# Fitting a minibinder to a TetR/AcrR family regulator

How can a small helical protein cover a surface where hydrophobic side chains lie next to charged ones? Burying the former is usually favorable, while taking water from the latter is costly unless they find new polar partners. This is the problem posed by a largely helical site on a TetR/AcrR family transcriptional regulator from Flavobacterium.

Target sequence: MKLKIELSIFQLAIINELIADNLPIMSRGLLKSEKSAFYLMSQVADKLLKKAIDKRVSDKKFKISLQYYEAFALHQFLLTFIDYTETDNRRITRDIIGIINQKLA

Starting binder, 87 residues: NDDLDDDERRARNLRILRRYTRQFVRRVRRRGRPVSADSLISAMIGIGAPLPADVVDEAVGPEVRALMSPESLAALQRIIDELRAQE

This is the structural model for those sequences.
Amino acid sequence: MKLKIELSIFQLAIINELIADNLPIMSRGLLKSEKSAFYLMSQVADKLLKKAIDKRVSDKKFKISLQYYEAFALHQFLLTFIDYTETDNRRITRDIIGIINQKLA
Amino acid sequence: NDDLDDDERRARNLRILRRYTRQFVRRVRRRGRPVSADSLISAMIGIGAPLPADVVDEAVGPEVRALMSPESLAALQRIIDELRAQE
């Protein structure tokens, strides 16, 4: 099942920075299930960074296609790490969490 | 911004990216995190930088590169190469 999430380049860049800053912390997991979550989130991170590079000059929102399990992993990651965002970006990240949550319903 | 020629636009972009790169690195180091290529590029995209490959390559100077692991430096080079290929 694929989900389409509509974001601006600004929104995508904010969550991509949060992912890049905090994904290495997840790599320290010792259990197989923790390693699986890290590799899934690494796959999502690669997809989103390539999308941001492709769309870097866009002044319109665009759709990002994610499998259900990819969108779920991203949602859980953002919930886990939102408190590590800077104050100005936290509201924007919370809005993105809400967008993804609606698509997962 | 039709009033700037290509050399002036390049110089402006380089000035902005150099200043931002230094500010970014200070924030990352203050938090005790390594400088990663992915977070640096993501932050540059977030400030609306157009990311010409030669400007990115020059803006990430020797003092910043000295703070990056060999893996992070390789990742940066791959991104710069990808940007150059799109041009």
């Amino acid at each position: 099942m694929k989900l389409k999430i509509e974001l601006s380049i600004f929104q995508l860049a904010i969550i991509n920075e949060l992912i890049a800053d905090n994904l290495p912390i997840m790599s320290r997991g010792l259990l197989k299930s923790e390693k699986s979550a890290f590799y899934l989130m690494s796959q999502v991170a690669d997809k989103l960074l390539k999308k941001a590079i492709d769309k870097r000059v866009s002044d319109k929102k665009f759709k990002i296609s994610l499998q259900y399990y990819e969108a779920f992993a991203l949602h859980q990651f953002l919930l886990t790490f939102i408190d590590y965002t800077e104050t100005d970006n936290r509201r924007i990240t919370r809005d993105i969490i809400g967008i993804i949550n609606q698509k997962l319903a | 911004n039709d009033d700037l020629d290509d050399d002036e636009r390049r110089a402006r972009n380089l000035r902005i990216l150099r200043r931002y790169t230094r500010q970014f690195v200070r924030r990352v180091r203050r938090r005790g995190r390594p400088v990663s290529a992915d977070s640096l590029i993501s932050a540059m995209i977030g400030i609306g930088a157009p990311l010409p490959a030669d400007v990115v390559d020059e803006a990430v100077g020797p003092e910043v590169r000295a703070l990056m692991s060999p893996e992070s430096l390789a990742a940066l080079q791959r991104i710069i190469d990808e940007l150059r290929a799109q041009e």

Every structure and outcome here is computed, and none is measured. Each variant is compared with the parent sequence, meaning the best design up to that point, and all substitutions are in the binder.

## 1. S42A

What happens when S42A removes a hydroxyl group from helix 2?

Result: The variant greatly underperforms the starting sequence in silico. Binder Ser42 rests against target Asn16 and Glu17, whereas the alanine version has no reliably predicted binding mode. A small polar group may suit these polar neighbors, although no specific hydrogen bond accounts for the loss. Serine stays.

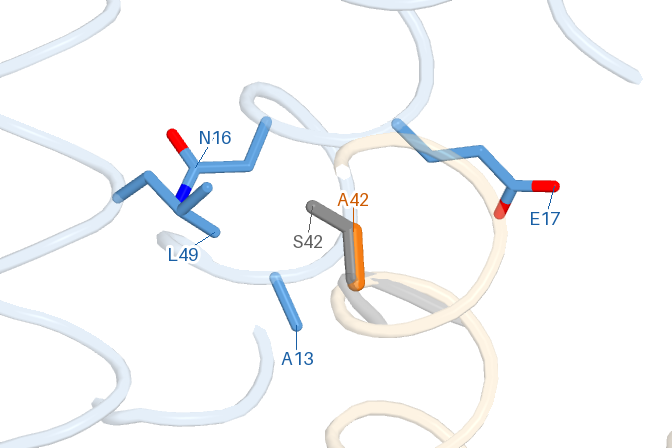
S42A is shown with target Ala13, Asn16, Glu17 and Leu49, with the old side chain gray, the new one orange and target residues blue. Throughout, dashed lines are the polar contacts of just the one model drawn; the discussion ignores those that don't recur across predictions.

## 2. S39G

How does the binder respond when S39G removes a side chain from helix 2?

Result: It outperforms the parent sequence in silico by a wide margin. Binder Ser39 grazes target Glu17, Ala20 and Asp21, while glycine keeps only the light contact with Glu17 and Ala20. Elsewhere, binder Phe24 now settles against target Glu17 and binder Arg27 against target Glu86, though the backbone of binder Pro50 loses its hydrogen bond to target Arg56.

Glycine usually costs helix stability, but here the room it leaves may let helix 1 seat better. S39G is carried forward.

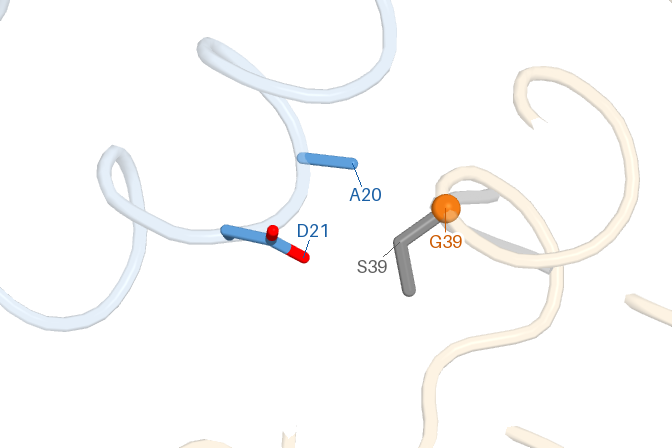
S39G is shown beside target Ala20 and Asp21.

## 3. F24Y and S42A

What follows when F24Y adds a hydroxyl to helix 1 and S42A takes one from helix 2?

Result: The pair underperforms in silico and is set aside. Binder Tyr24 keeps the ring's contact with target Glu17 and adds a hydrogen bond to target Asp21. Binder Ala42 lies against target Asn16 and Glu17, as serine does. These contacts do not explain the decline, though variant 1 makes S42A the likelier cause.

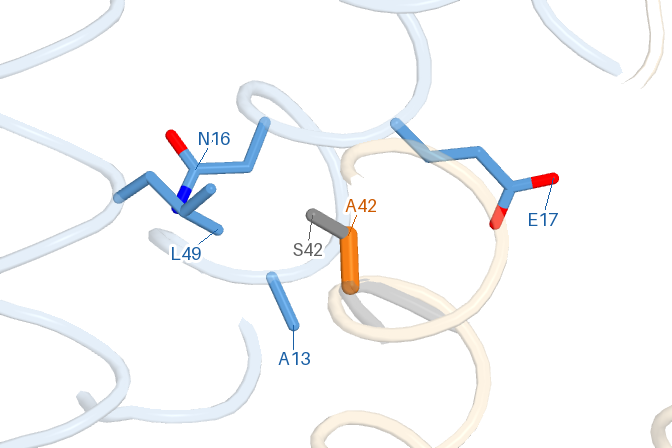
S42A appears with target Ala13, Asn16, Glu17 and Leu49.

## 4. D5T

What is the effect of D5T, which removes a negative charge from a loop near the binder's amino terminus?

Result: The variant is about level with the parent sequence in silico. Neither aspartate nor threonine makes lasting contact with the target from here, which probably explains the indifference. Asp5 is retained.

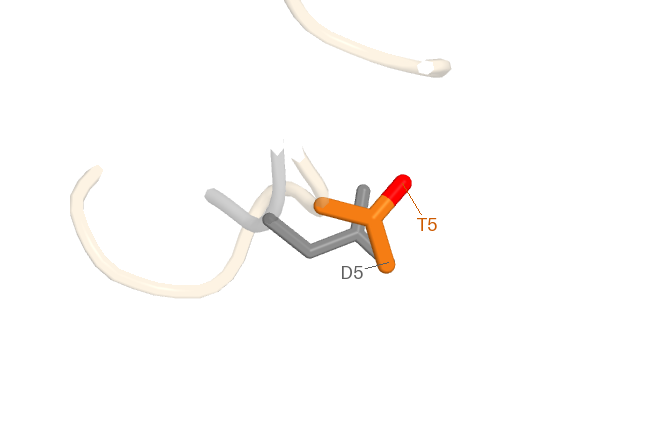
D5T is shown with no target residue near enough to draw.

## 5. R31Y

How does R31Y, an exchange of charge for an aromatic ring in helix 1, affect the design?

Result: In silico, it underperforms badly. Binder Arg31 forms a salt bridge with target Glu86 and a hydrogen bond to the backbone of target Tyr84. With tyrosine, the complex cannot be modelled with confidence. A neutral ring cannot replace the salt bridge and may also lack the flexibility to reach that backbone. Arginine stays.

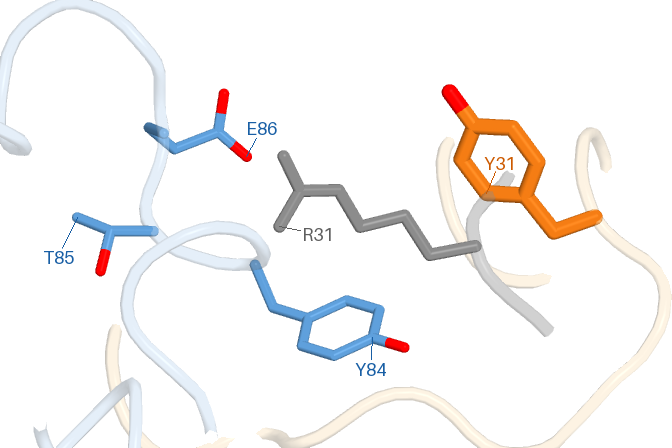
R31Y, laid onto the earlier design's pose, is shown with target Tyr84, Thr85 and Glu86.

## 6. R27N and R33M

What comes of combining R27N in helix 1 with R33M in the following loop?

Result: The combination underperforms heavily in silico and is dropped. In the parent sequence, Arg27 forms salt bridges with target Glu17 and Glu86. Binder Arg33 hydrogen-bonds to the target's Asp21 backbone and Asn22, and leans on its Ile25. The variant has no dependable placement. Losing long, positive side chains beside an acidic surface is a plausible cause, but the effects of the substitutions cannot be separated.

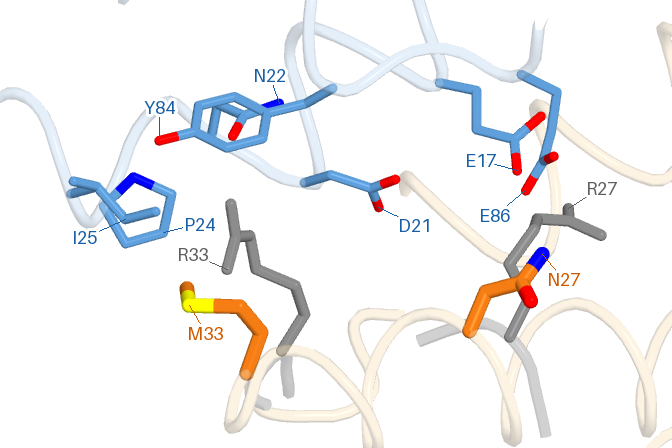
R27N and R33M are shown with target Glu17, Asp21, Asn22, Pro24, Ile25, Tyr84 and Glu86.

## 7. F24L and I45K

How does the design fare with F24L in helix 1 and I45K in helix 2?

Result: It greatly underperforms the parent sequence in silico, and neither substitution is kept. Binder Phe24 ordinarily lies against target Glu17, while binder Ile45 nestles among target Ile9, Ala13, Ala52, Ile53 and Arg56. No convincing complex emerges for the variant. Lysine would bring a charge into a mostly nonpolar patch, although loss of the aromatic ring may contribute too.

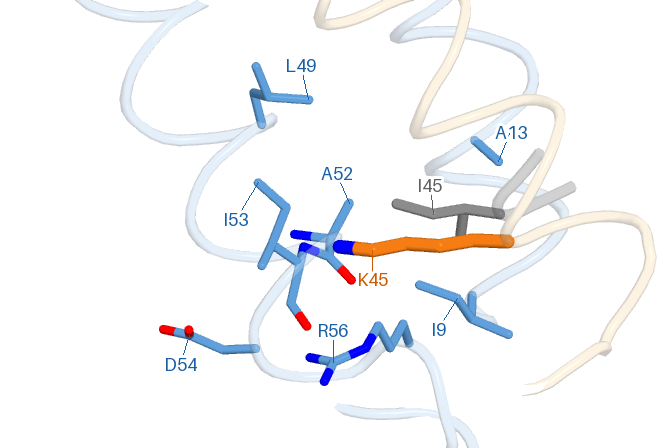
I45K, laid onto the earlier design's pose, is shown with target Ile9, Ala13, Leu49, Ala52, Ile53, Asp54 and Arg56.

## 8. G39S and Q86L

What happens when G39S returns serine to helix 2 and Q86L places leucine in helix 5?

Result: This variant underperforms by a large margin in silico. Binder Ser39 hydrogen-bonds to target Asp21, and the binder's Pro50 backbone regains its bond to target Arg56. However, binder Phe24, Arg27 and Arg33 lose their packing against target Glu17, Glu86 and Ile25, respectively. Binder Gln86 hydrogen-bonds to target Asp54 and Arg56, whereas leucine only brushes them and Ile53.

Variant 2 already argues against serine, so the leucine's share is uncertain. The parent sequence stands, a reminder that new hydrogen bonds need not improve a design.

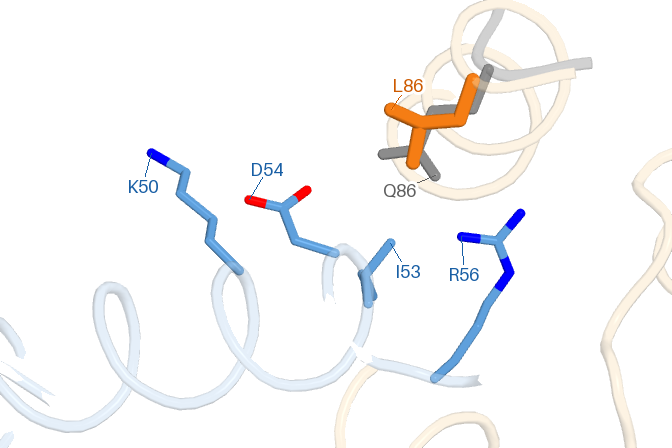
Q86L appears beside target Lys50, Ile53, Asp54 and Arg56.

## 9. I79L

What does I79L do by moving a side-chain branch in helix 5?

Result: Leucine underperforms isoleucine in silico and is not adopted. Both make only glancing contact with target Leu49 and Ile53. The variant even loses a close approach between the like charges of binder Glu82 and target Asp54, so the contacts leave the decline unexplained.

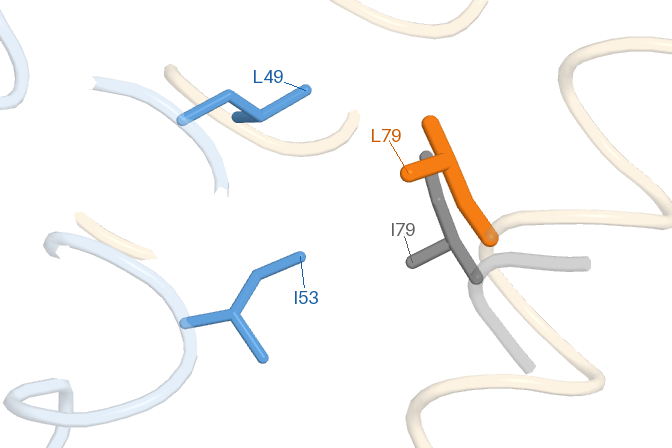
I79L is shown with target Leu49 and Ile53.

## 10. S42L

How does helix 2 respond to the larger, nonpolar side chain of S42L?

Result: The substitution underperforms severely in silico. Where serine fits against target Asn16 and Glu17, leucine leaves the binder without a trustworthy docking position. Crowding is possible, but bulk cannot explain the loss with alanine as well. The position appears to favor a side chain both small and polar, and Ser42 remains.

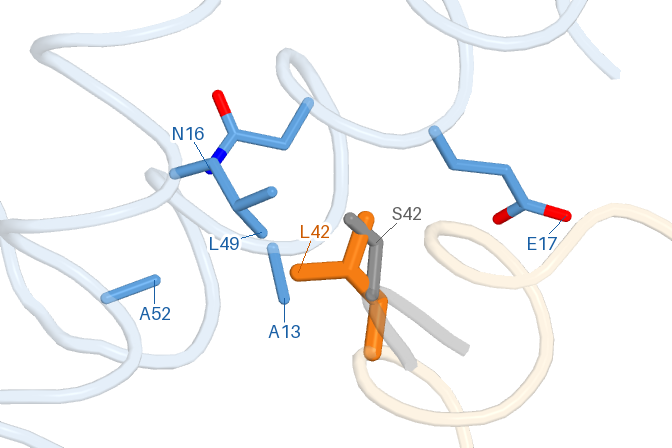
S42L is shown with target Ala13, Asn16, Glu17, Leu49 and Ala52.

## 11. I79K

What follows when I79K puts a positive charge in helix 5?

Result: In silico, the variant greatly underperforms the parent sequence. Binder Ile79 sits at the edge of target Leu49 and Ile53, and with lysine the whole binding arrangement becomes uncertain. These hydrophobic neighbors offer a charge no compensation. Taken with I79L, this suggests that both shape and nonpolar character matter. Isoleucine stays.

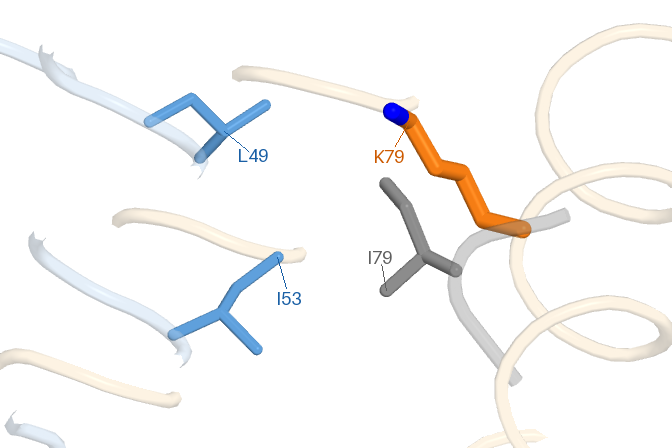
I79K appears next to target Leu49 and Ile53.

## 12. F24Y and I47H

What comes of pairing F24Y in helix 1 with I47H in helix 2?

Result: The pair outperforms the parent sequence in silico. Binder Phe24 presses against target Glu17, whereas tyrosine only skims Glu17 and Asp21. Binder position 47 has no persistent target contact as either isoleucine or histidine. The contacts do not explain the gain, and neither substitution is tested alone. Both join S39G in the parent sequence.

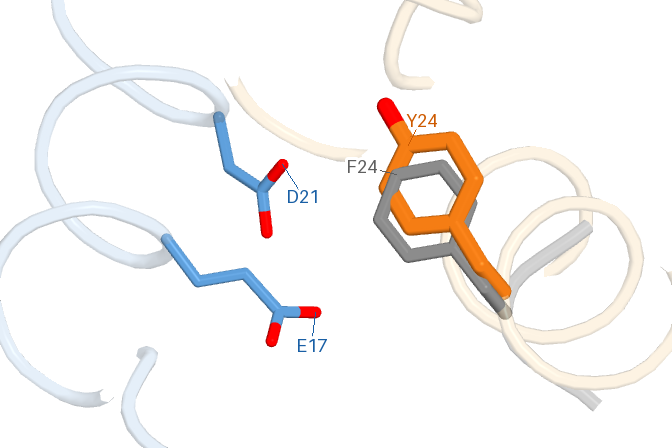
F24Y is shown with target Glu17 and Asp21.

## 13. I79M and L83E

How do I79M and L83E, a turn apart in helix 5, change the design?

Result: Together they underperform sharply in silico and are discarded. In the parent sequence, Ile79 now rests on target Ile53 and Leu83 on target Arg56. Binder Met79 merely grazes target Leu49. Binder Glu83 gains a salt bridge with target Arg56, and binder Ile41 meets target Ile53, but binder Gln86 loses its hydrogen bonds to target Asp54 and Arg56. The new ion pair seems a poor trade for the lost packing and bonds, though either substitution could be responsible.

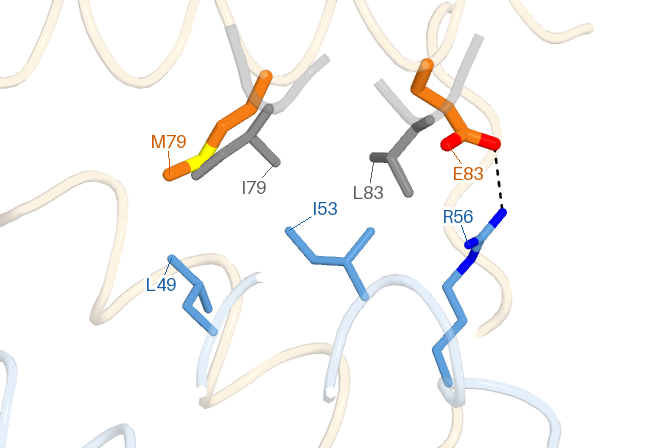
I79M and L83E are shown with target Leu49, Ile53 and Arg56.

## 14. V28R and R31I

What happens when V28R and R31I shift an arginine along helix 1?

Result: The variant underperforms by a wide margin in silico and is not kept. Binder Val28 hardly reaches target Asp21, while arginine lies against it and forms a salt bridge. Binder Ile31, however, gives up the contacts with target Tyr84 and Glu86. Binder Arg27 also loses its packing against target Glu86, and binder Arg33 its hydrogen bond to target Asn22. Alongside R31Y, this suggests that the placement of the charge matters, since net charge is unchanged.

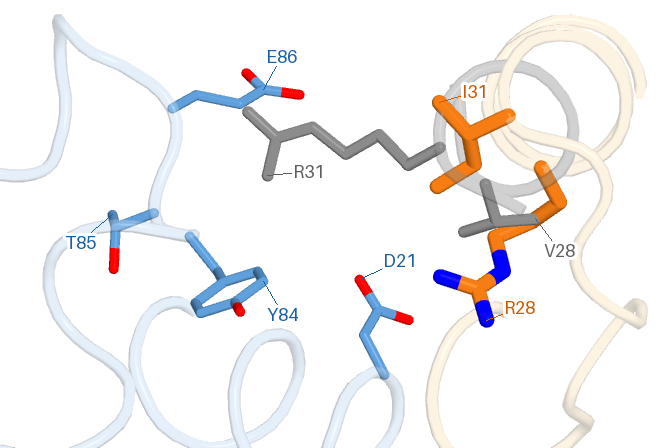
V28R and R31I appear with target Asp21, Tyr84, Thr85 and Glu86.

## 15. L51F

What is the effect of L51F, which puts an aromatic ring in the loop after helix 2?

Result: Phenylalanine greatly underperforms leucine in silico. Both lie against target Arg56, so the contacts offer no explanation. The larger, flatter side chain may fit the loop less well. Leucine is retained.

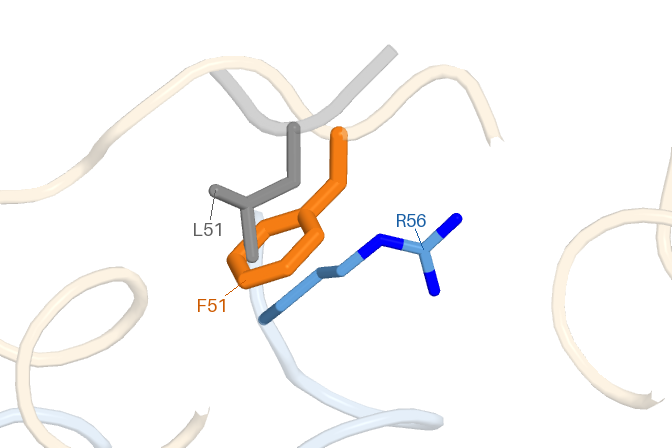
L51F is shown beside target Arg56.

## 16. I45K

How does I45K in helix 2 behave as a single substitution?

Result: Alone, it underperforms heavily in silico. The fit of binder Ile45 among target Ile9, Ala13, Ala52, Ile53 and Arg56 gives way to a complex that cannot be reliably predicted. Burying a positive charge among nonpolar groups and near an arginine is probably costly. I45K could therefore suffice to explain variant 7, and isoleucine stays.

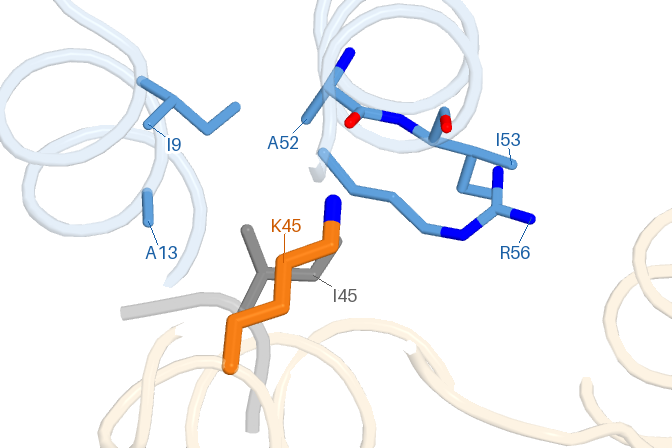
I45K, laid onto the earlier design's pose, appears with target Ile9, Ala13, Ala52, Ile53 and Arg56.

## 17. A43N and G46Y

What follows when A43N and G46Y enlarge two small residues in helix 2?

Result: The variant roughly matches the parent sequence in silico and is not carried forward. Binder Asn43, like alanine, only brushes target Glu17. Binder Gly46 lightly touches target Phe10 and Ala13, whereas tyrosine settles onto Phe10 and Ile14.

Binder Tyr24 gains packing with target Glu17 and a hydrogen bond to target Asp21, and binder Pro34 meets target Pro24. Binder Arg27, though, no longer packs against target Glu86. The gains and costs may simply cancel.

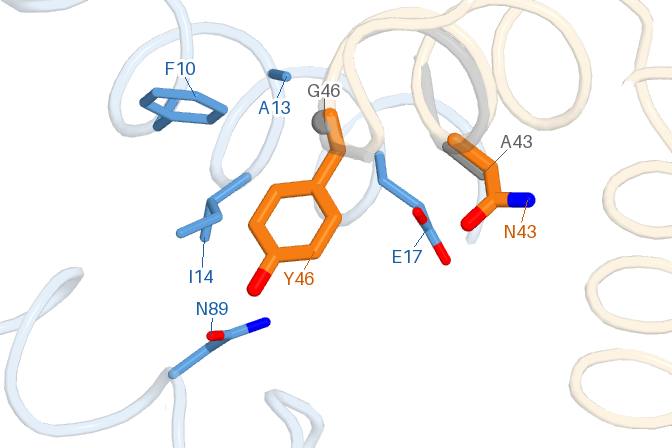
A43N and G46Y are shown with target Phe10, Ala13, Ile14, Glu17 and Asn89.

## 18. S36I and G39W

How does the design fare with S36I in the loop before helix 2 and G39W within that helix?

Result: It underperforms severely in silico, and the parent sequence stands. Binder Ser36 skims target Ala20, and binder Gly39 skims target Glu17 and Ala20. With the larger residues, no credible binding mode is found. Since even serine is disfavored at binder position 39, tryptophan probably obstructs the approach, although S36I may contribute.

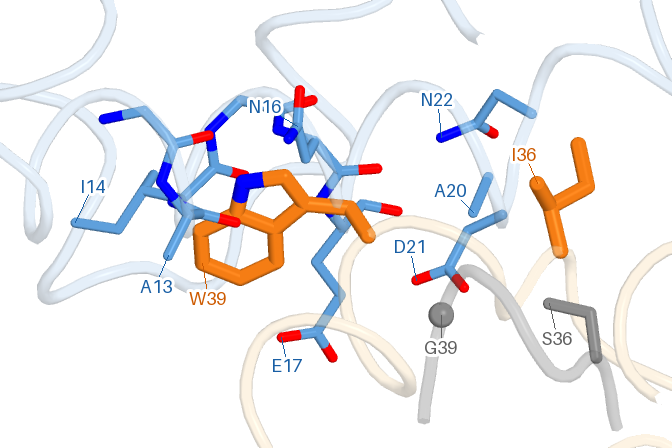
S36I and G39W, laid onto the earlier design's pose, are shown with target Leu12, Ala13, Ile14, Ile15, Asn16, Glu17, Ala20, Asp21 and Asn22.

## What this target wants from a binder

The best design is variant 12, which carries F24Y, S39G and I47H. It greatly outperforms the starting sequence in silico, and its interface is predicted with confidence.

Final sequence: NDDLDDDERRARNLRILRRYTRQYVRRVRRRGRPVSADGLISAMIGHGAPLPADVVDEAVGPEVRALMSPESLAALQRIIDELRAQE

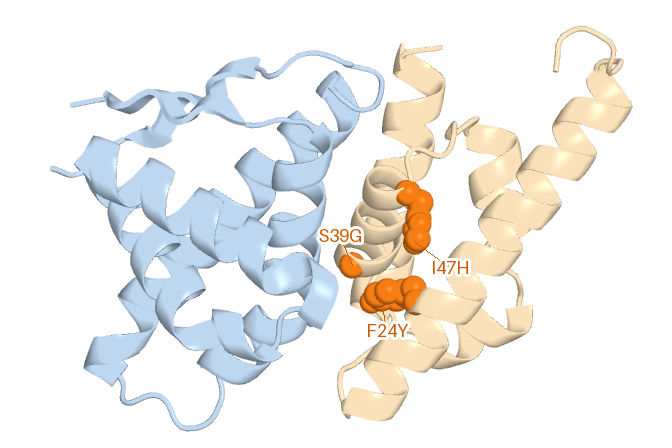
The whole final complex is shown with the target pale blue, the binder pale orange and the side chains that differ from the start as orange spheres.

The predictions favor arginines at binder positions 27, 31 and 33, facing the target's acidic Glu17, Asp21 and Glu86 and nearby hydrogen-bond acceptors. Of these arginines, only Arg31 is tested alone. They also favor aliphatic side chains, with binder Ile45 in the target's hydrophobic patch, binder Ile79 against target Ile53, and binder Leu51 and Leu83 against target Arg56. Binder Gln86 supplies hydrogen bonds to target Asp54 and Arg56, although support for it and for Leu83 comes from paired substitutions.

Where helix 2 passes the target stretch from Asn16 to Ala20, the preference is for glycine at binder position 39 and a small, polar serine at 42. Binder Tyr24 and His47 are favored as a pair. The predictions argue against lysine at binder positions 45 and 79, added bulk at 39, 42 and 51, and removal of the interface arginines, even when a variant offers a new salt bridge or hydrogen bond in exchange.